# Reading side-chain replacements in a minibinder against an Rrf2 regulator

Our target was an Rrf2 family transcriptional regulator from Bacteroidota.

Target sequence: MKVNTKIRYGLRTMIEIADCQHNEGILQKDIADKQQISVKYLDYIIGALKLKGLIRNVGGRGSGYVLAKPASEITMLDIYTAFEPVMVVQCISDESFCERTSLCCKANLYWKHFHKQFVKILSDSNLEQIMQETKEDCAICV

Starting binder: GRERIEAYERILARADSLPGIDPFIQRMIDDAKAELRRIQATGGKLSPEDEAEERDFLMMAKALLDDHQEELEAQ

In silico complex, binder last:
């Protein structure tokens, strides 16, 4: 199980947007500079976050970005699934890839339980909590 | 030119070979198809700025497909 680059960049982007206290929001180029994400890659990241309804422009094209809803209402599950569904093992997530169809098995039940728990962990974490926790840690690691 | 066409064709051929493509990667694939069609229709040269942007796009596309393939292989 691995949190891939697009999901990591999505979280970094959400943190930068949430951290911005200006009514004008934060410009895409400033997010790219601060997070060291190429402008082109960030364009796709922002597109996915907008489509998920997590961020919006404050004005027209080229304006800054703000959260589309309160940080306490934006879960890590929302951010994760802006990019892909939560998948733990292939045969649980996509039945067409299961190579052991004759195994009615406790291992498969375990992975279904694990998947449910992982989804719960993601949904119980919200952006407000993440911002609060990282702020405290960053203040310590100066 | 021909090098540009081949770069896009490699990305698209690789994407066709991989199962489970998500909507985020599909958007990249659709944009790559559209750009390939533009190159084939016009054959125009890019400015240095547009060349840099294209390199960033192609690097991103490769990274997305690399990550996706690693996830498939890890299962």
């Amino acid at each position: 199980m691995k949190v891939n680059t697009k999901i990591r960049y999505g979280l970094r982007t959400m943190i930068e947007i949430a951290d911005c206290q200006h009514n004008e929001g934060i410009l895409q180029k400033d997010i790219a500079d601060k997070q060291q994400i190429s402008v082109k890659y960030l364009d796709y990241i922002i597109g996915a976050l907008k489509l998920k309804g997590l961020i919006r422009n404050v004005g027209g094209r080229g304006s800054g970005y703000v959260l589309a809803k309160p940080a306490s209402e934006i879960t890590m599950l929302d951010i994760y699934t802006a990019f892909e569904p939560v998948m733990v093992v292939q045969c649980i997530s996509d039945e067409s890839f299961c190579e052991r169809t004759s195994l009615c098995c406790k291992a498969n039940l375990y992975w279904k339980h694990f998947h449910k728990q992982f989804v719960k962990i993601l949904s119980d974490s919200n952006l407000e909590q993440i911002m609060q926790e990282t702020k405290e840690d960053c203040a310590i690691c100066v | 030119g021909r090098e540009r066409i081949e770069a896009y064709e490699r990305i698209l051929a690789r994407a066709d070979s991989l199962p489970g493509i998500d909507p985020f990667i599909q958007r990249m694939i659709d944009d790559a198809k559209a750009e390939l069609r533009r190159i084939q229709a016009t054959g125009g040269k890019l400015s240095p700025e547009d060349e840099a942007e294209e390199r960033d796009f192609l690097m991103m596309a490769k990274a997305l497909l690399d990550d996706h393939q690693e996830e498939l292989e890890a299962q």

All structures and binding changes here are a computer model's predictions, not experimental observations.

## Trial 1

We began with R27→L + E53→D + L64→A in the binder. R27 had rested on target Y44, E53 had grazed target K40, and L64 had lain against target K6 and Y41. The modelled interaction got far weaker. No reliable complex emerged, perhaps because shorter side chains left both tyrosines less covered.

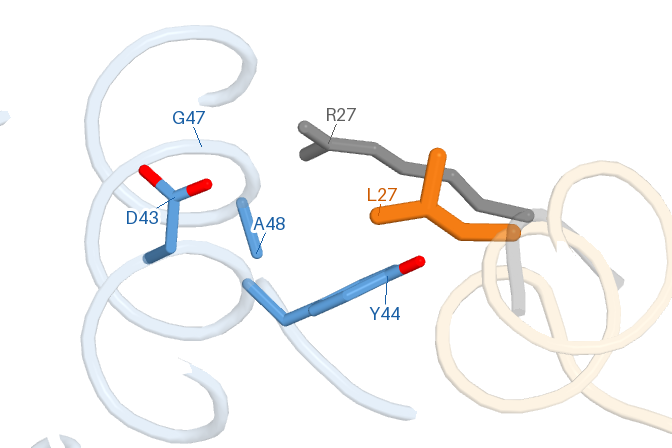
R27→L overlaid on the earlier pose, with the old side chain gray, the new one orange, and target D43, Y44 and A48 blue. These views use one predicted model apiece and draw its polar contacts as dashes; some don't hold up in repeat predictions, and the text doesn't count them.

## Trial 2

Next came M28→L + F57→I + D67→N. M28 had brushed target Y44, F57 had covered target K40 and Y44, and D67 had hydrogen-bonded to target T5. By the model, binding was far less likely. The binder could not be placed confidently; losing a ring or a charge may have mattered.

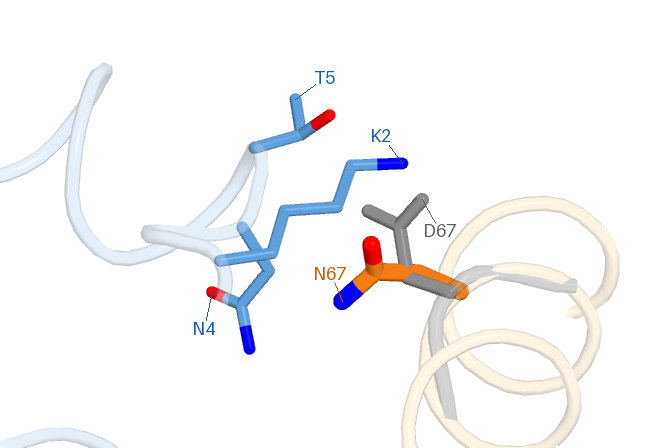
D67→N on the earlier pose, beside target K2, N4 and T5.

## Trial 3

Now consider D22→S + F24→M + E71→N. D22 had formed a salt bridge with target K6, F24 had nestled among target K6, Y44, I45, A48 and F83, and E71 had hydrogen-bonded to target N4. The modelled interaction weakened sharply, leaving no dependable arrangement. Flexible methionine perhaps filled that largely hydrophobic pocket poorly.

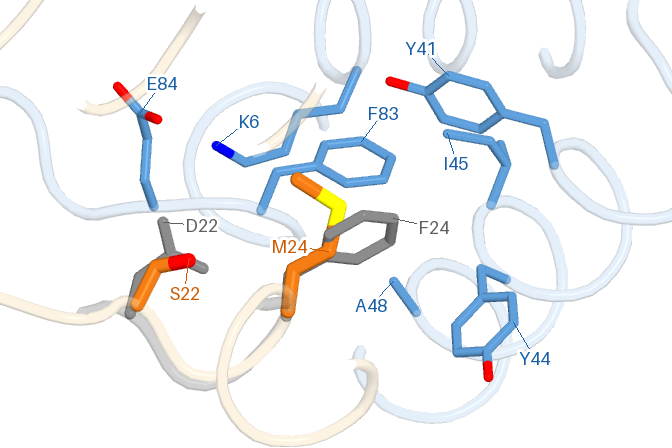
F24→M + D22→S on the earlier pose, near target K6, F83 and E84.

## Trial 4

In D31→V + F57→W + Q75→Y, the old residues had, respectively, hydrogen-bonded to target Y44, covered target K40 and Y44, and touched target Q90. The model rated this variant much less likely to bind. Without a trustworthy complex, we could only suspect valine's inability to hydrogen-bond, or tryptophan's bulk.

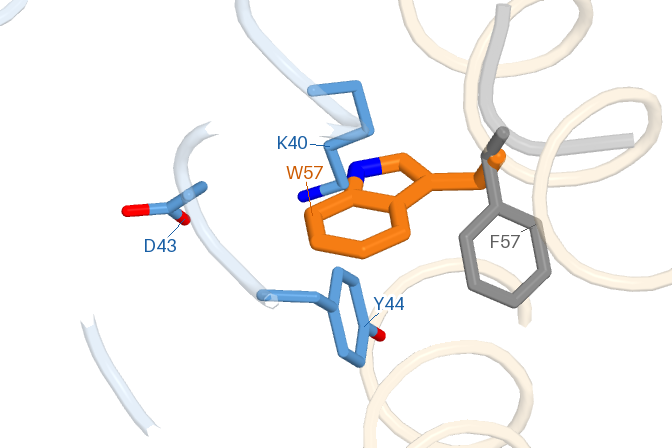
F57→W on the earlier pose, beside target K40, D43 and Y44.

## Trial 5

What about F24→S + R27→A + L72→F? F24 had occupied the pocket, R27 had leaned on target Y44, and L72 had lacked a steady partner. The modelled interaction became far weaker, with no settled placement. Two small side chains probably left target Y44 exposed.

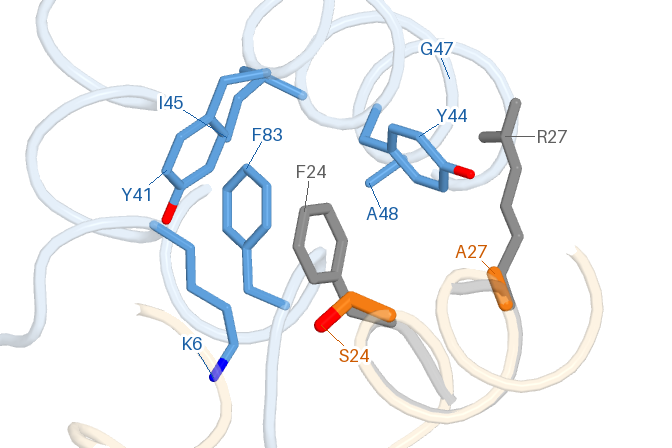
F24→S + R27→A on the earlier pose, near target Y44, I45 and F83.

## Trial 6

Then came P19→L + I25→P + F57→V. P19 had made no lasting contact, I25 had skimmed target K6, and F57 had covered target K40 and Y44. Predicted binding was far less likely, and no convincing complex formed. Proline may have distorted the binder's second helix, while valine offered less surface than phenylalanine.

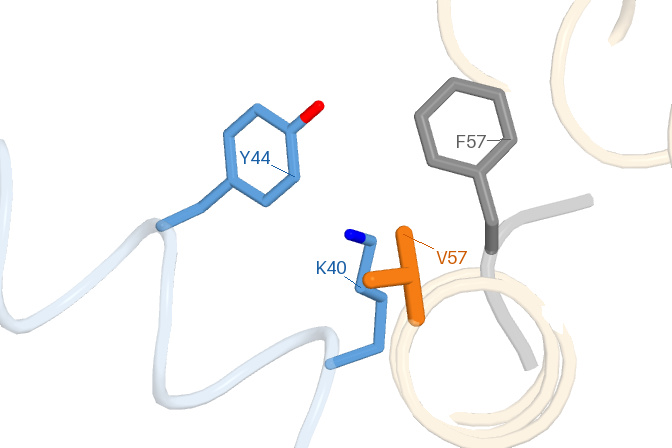
F57→V on the earlier pose, beside target K40 and Y44.

## Trial 7

Take E53→Q + L64→D + Q75→N. E53 had grazed target K40, L64 had lain against target K6 and Y41, and Q75 had touched target Q90. The modelled interaction got far stronger, and this became the best design so far.

From the binder's third helix, Q53 hydrogen-bonded to the backbone of target K40, and D64 to target Y41, while N75 merely brushed target V89. Binder M28 gained target Y41, and binder M60 traded target Y44 for Y9. Aspartate plausibly suited the tyrosine's polar hydroxyl, though no replacement could take sole credit.

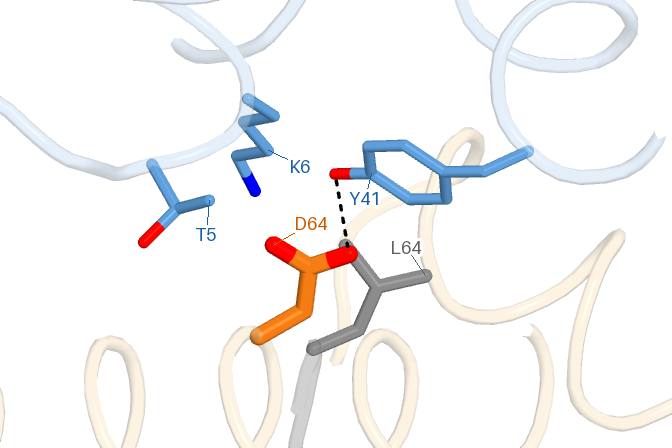
L64→D beside target T5, K6 and Y41.

## Trial 8

On that new background came D22→Y + F24→I + M60→Y. D22 had paired with target K6, F24 had filled the pocket, and M60 had touched target Y9 and Y41. The model made binding much less likely. Y60 hydrogen-bonded to target Y9, but Y22 lacked the salt bridge, I24 missed target Y41 and A48, and binder D67 lost its bonds to target T5. Those losses apparently outweighed the gain.

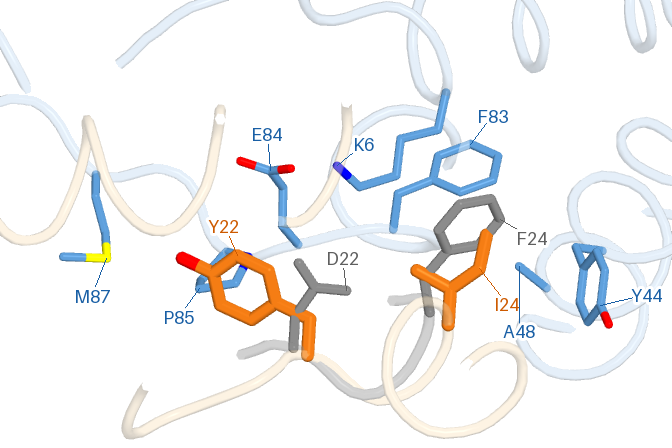
F24→I + D22→Y near target K6, Y44, F83 and E84.

## Trial 9

With F24→T + M28→L + D67→Q, the pocket residue changed alongside M28, which had touched target Y41 and Y44, and D67, which had held target K2, N4 and T5. The modelled interaction weakened greatly. Placement was uncertain, but threonine was probably too small, and neutral glutamine could not keep the salt bridge to target K2.

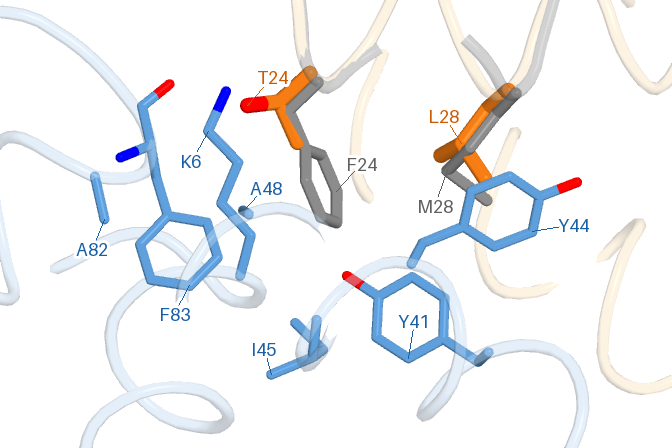
F24→T + M28→L on the earlier pose, near target Y41, Y44 and F83.

## Trial 10

Next was M28→K + F57→R + E70→R. M28 and F57 had both pressed on target Y44, and E70 had paired with target K2. Binding became far less likely by the model, which found no credible complex. Added positive charge may have repelled the target's lysines.

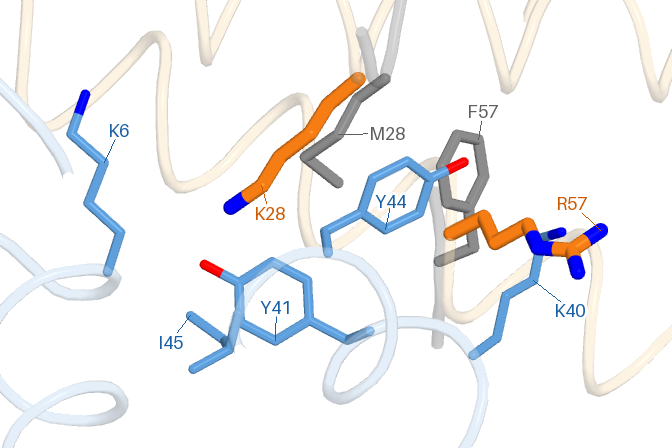
M28→K + F57→R on the earlier pose, near target K6, K40 and Y44.

## Trial 11

Consider D22→E + Q53→E + E71→R. D22 had paired with target K6, Q53 had bonded to target K40's backbone, and E71 had bonded to target N4, near the like-charged target E84. The modelled interaction got much weaker. E22 kept its salt bridge and R71 gained one with target E84, while the hydrogen bonds from binder positions 53 and 71 disappeared. These contacts did not readily explain so large a drop.

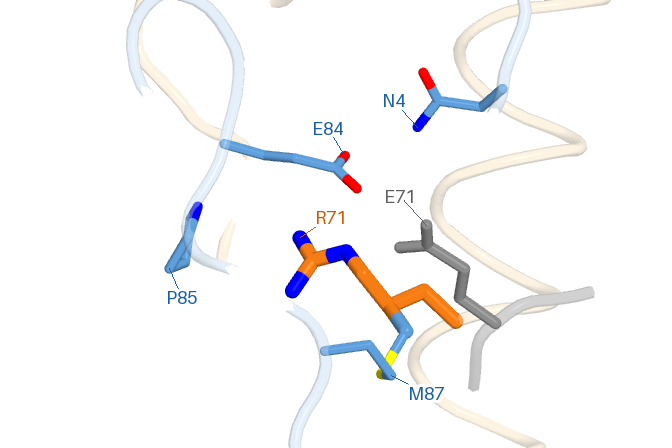
E71→R beside target N4, E84 and M87.

## Trial 12

In I21→L + Q53→E + N75→Q, I21 had lacked a steady partner, Q53 had bonded to target K40's backbone, and N75 had brushed target V89. The modelled interaction was essentially unchanged, so the trial 7 design stayed. E53 kept the backbone bond, L21 remained unengaged, and Q75 bonded to target Q90's backbone. Either glutamine or glutamate seemed acceptable at binder position 53.

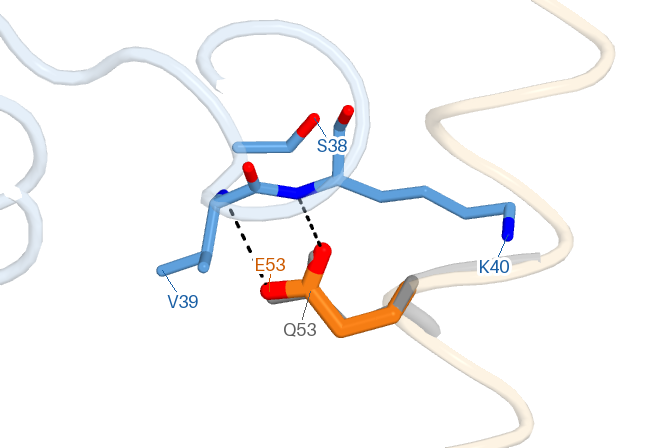
Q53→E beside target S38, V39 and K40.

## Trial 13

How about F24→L + M60→L + E70→D? F24 had filled the pocket, M60 had touched target Y9 and Y41, and E70 had paired with target K2. The variant was less likely to bind, by the model. L60 and D70 kept those partners, but L24 reached only target Y44 and F83, and binder Q53 lost its backbone bond. An underfilled pocket was a plausible cause.

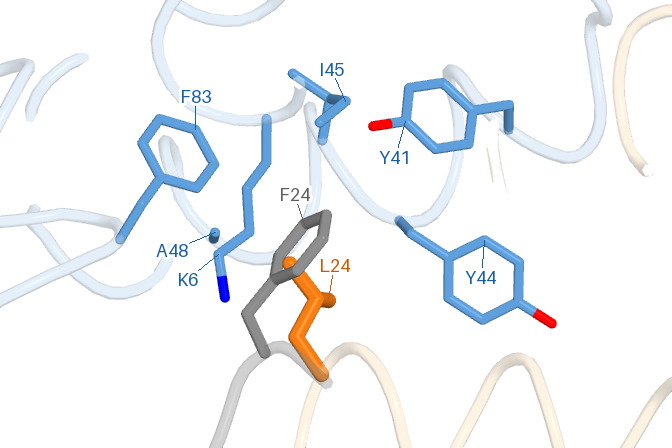
F24→L among target Y44, I45, A48 and F83.

## Trial 14

Then came Q53→E + D56→M + A61→L, all in the binder's third helix. Q53 had bonded to target K40's backbone, D56 had bonded to target S38, and A61 had made no lasting contact. The modelled interaction got stronger, making this the best design so far.

E53 now hydrogen-bonded to target S38 and the backbone of target V39 and K40. M56 lay against target I37 and S38, as did binder M60, while L61 only grazed target Y41. A carboxylate suits the exposed backbone amides at a helix's start, but Q53→E had brought no gain in other combinations, so its neighbours probably mattered.

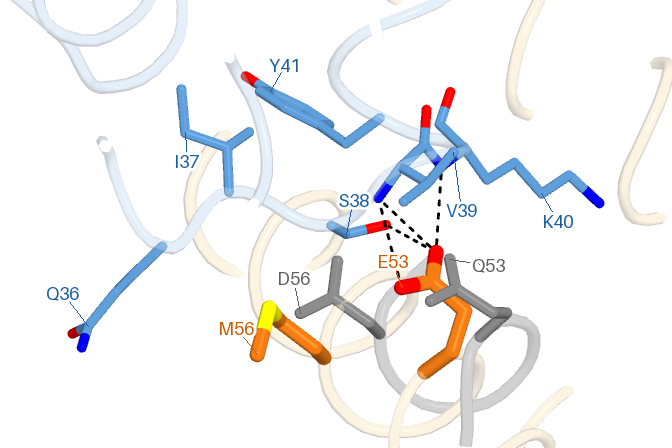
Q53→E + D56→M beside target I37, S38, V39 and K40.

## Trial 15

From there we moved to I5→V + F24→A + D31→E. I5 had lacked steady contact, F24 had filled the pocket, and D31 had hydrogen-bonded to target Y44. The model judged binding far less likely. A24 touched only target Y44, and neither V5 nor E31 held the target steadily. The emptied pocket and lost hydrogen bond likely both contributed.

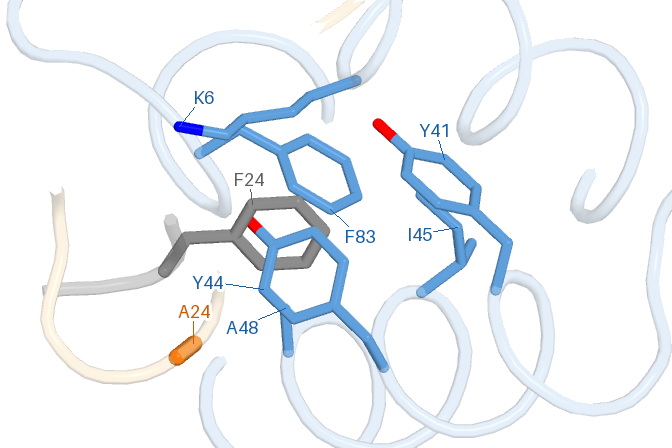
F24→A among target Y44, I45, A48 and F83.

## Trial 16

Take D31→M + A63→L + D67→Q. D31 had bonded to target Y44, A63 had rested on target T5, and D67 had held target K2, N4 and T5. The modelled interaction weakened steeply. M31 shifted to target K40, L63 lost steady contact, and Q67 only skimmed its old partners. These sites seemed to favor short side chains and well-placed carboxylates.

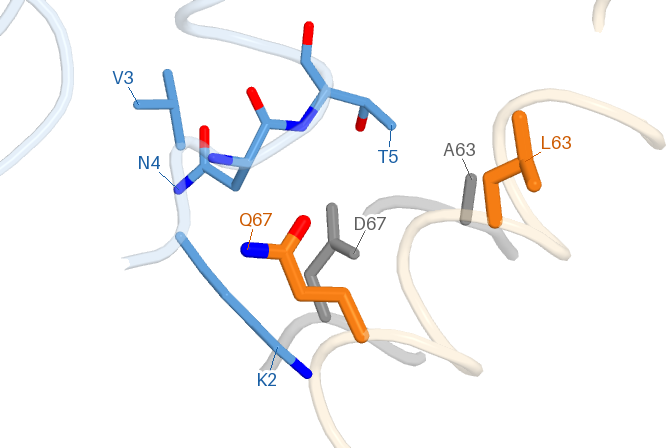
D67→Q + A63→L beside target K2, N4 and T5.

## Trial 17

Next came I25→A + F57→Y + D64→P. I25 had skimmed target K6, F57 had covered target K40, Y41 and Y44, and D64 had bonded to target Y41 and target K6's backbone. Binding was predicted to be far less likely, with no reliable complex. Proline could not make those bonds and may have bent the helix.

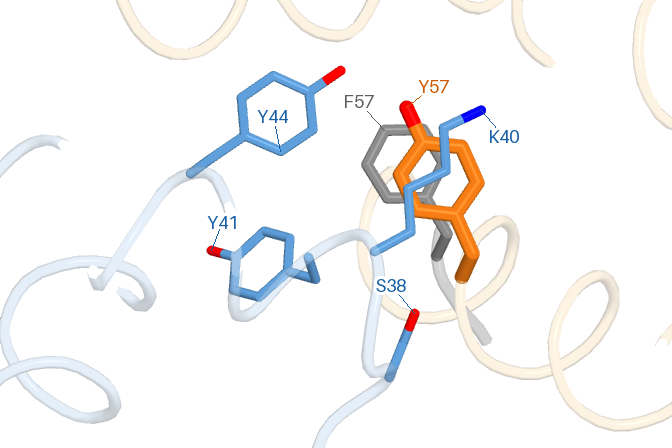
F57→Y on the earlier pose, beside target K40, Y41 and Y44.

## Trial 18

Consider F24→I + M56→Y + E70→Y. F24 had occupied the pocket, M56 had lain on target I37 and S38, and E70 had paired with target K2. The modelled interaction got far weaker. The binder found no clear seat, possibly because it had lost both the pocket's ring and a salt bridge.

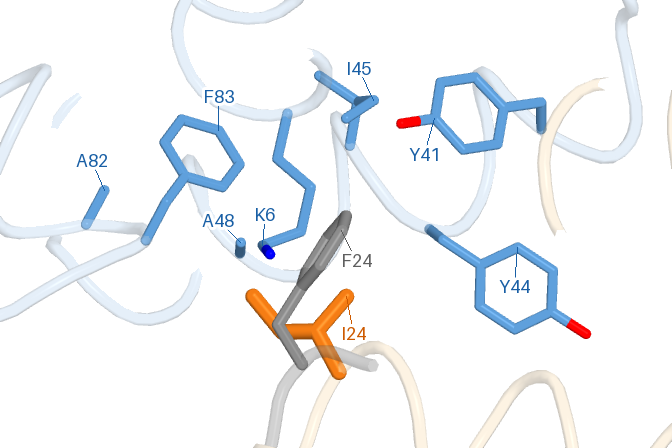
F24→I on the earlier pose, among target Y44, I45 and F83.

## What the predictions favor

The best design overall came from trial 14 and was, by the model, far more likely to bind than the start. It carried D56→M + A61→L + L64→D + Q75→N, with position 53 back at glutamate.

Final binder: GRERIEAYERILARADSLPGIDPFIQRMIDDAKAELRRIQATGGKLSPEDEAEERMFLMMLKADLDDHQEELEAN

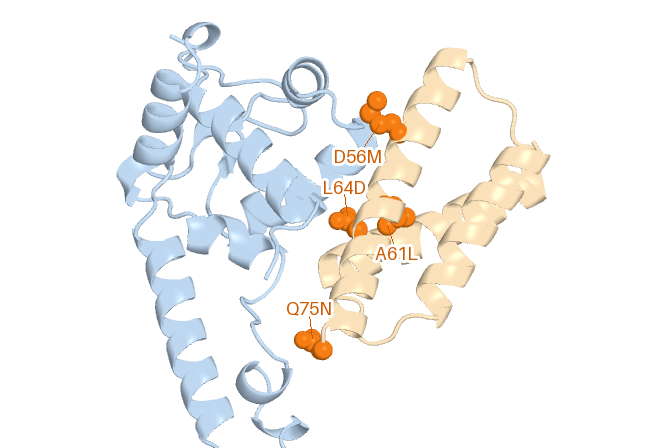
The whole final complex, with the target pale blue, the binder pale orange, and side chains differing from the start as orange spheres.

So what does this target want? Replacements always came in groups, so these lessons are inferences. The predictions favor phenylalanine at binder position 24, in the pocket around target Y44, I45, A48 and F83; every variant replacing it fared worse. They also favor covering target Y41 and Y44 with binder R27, M28, F57 and M60, with binder M56 against target I37.

Around that core, they favor acidic binder residues with specific partners: D22 for target K6, D31 for target Y44, E53 for target S38 to K40, D64 for target Y41 and K6, D67 for target K2 and T5, and E70 for target K2. They argue against shrinking the aromatic anchors, removing the charge of binder D67, adding positive charge near the target's lysines, or putting proline into the contacting helices.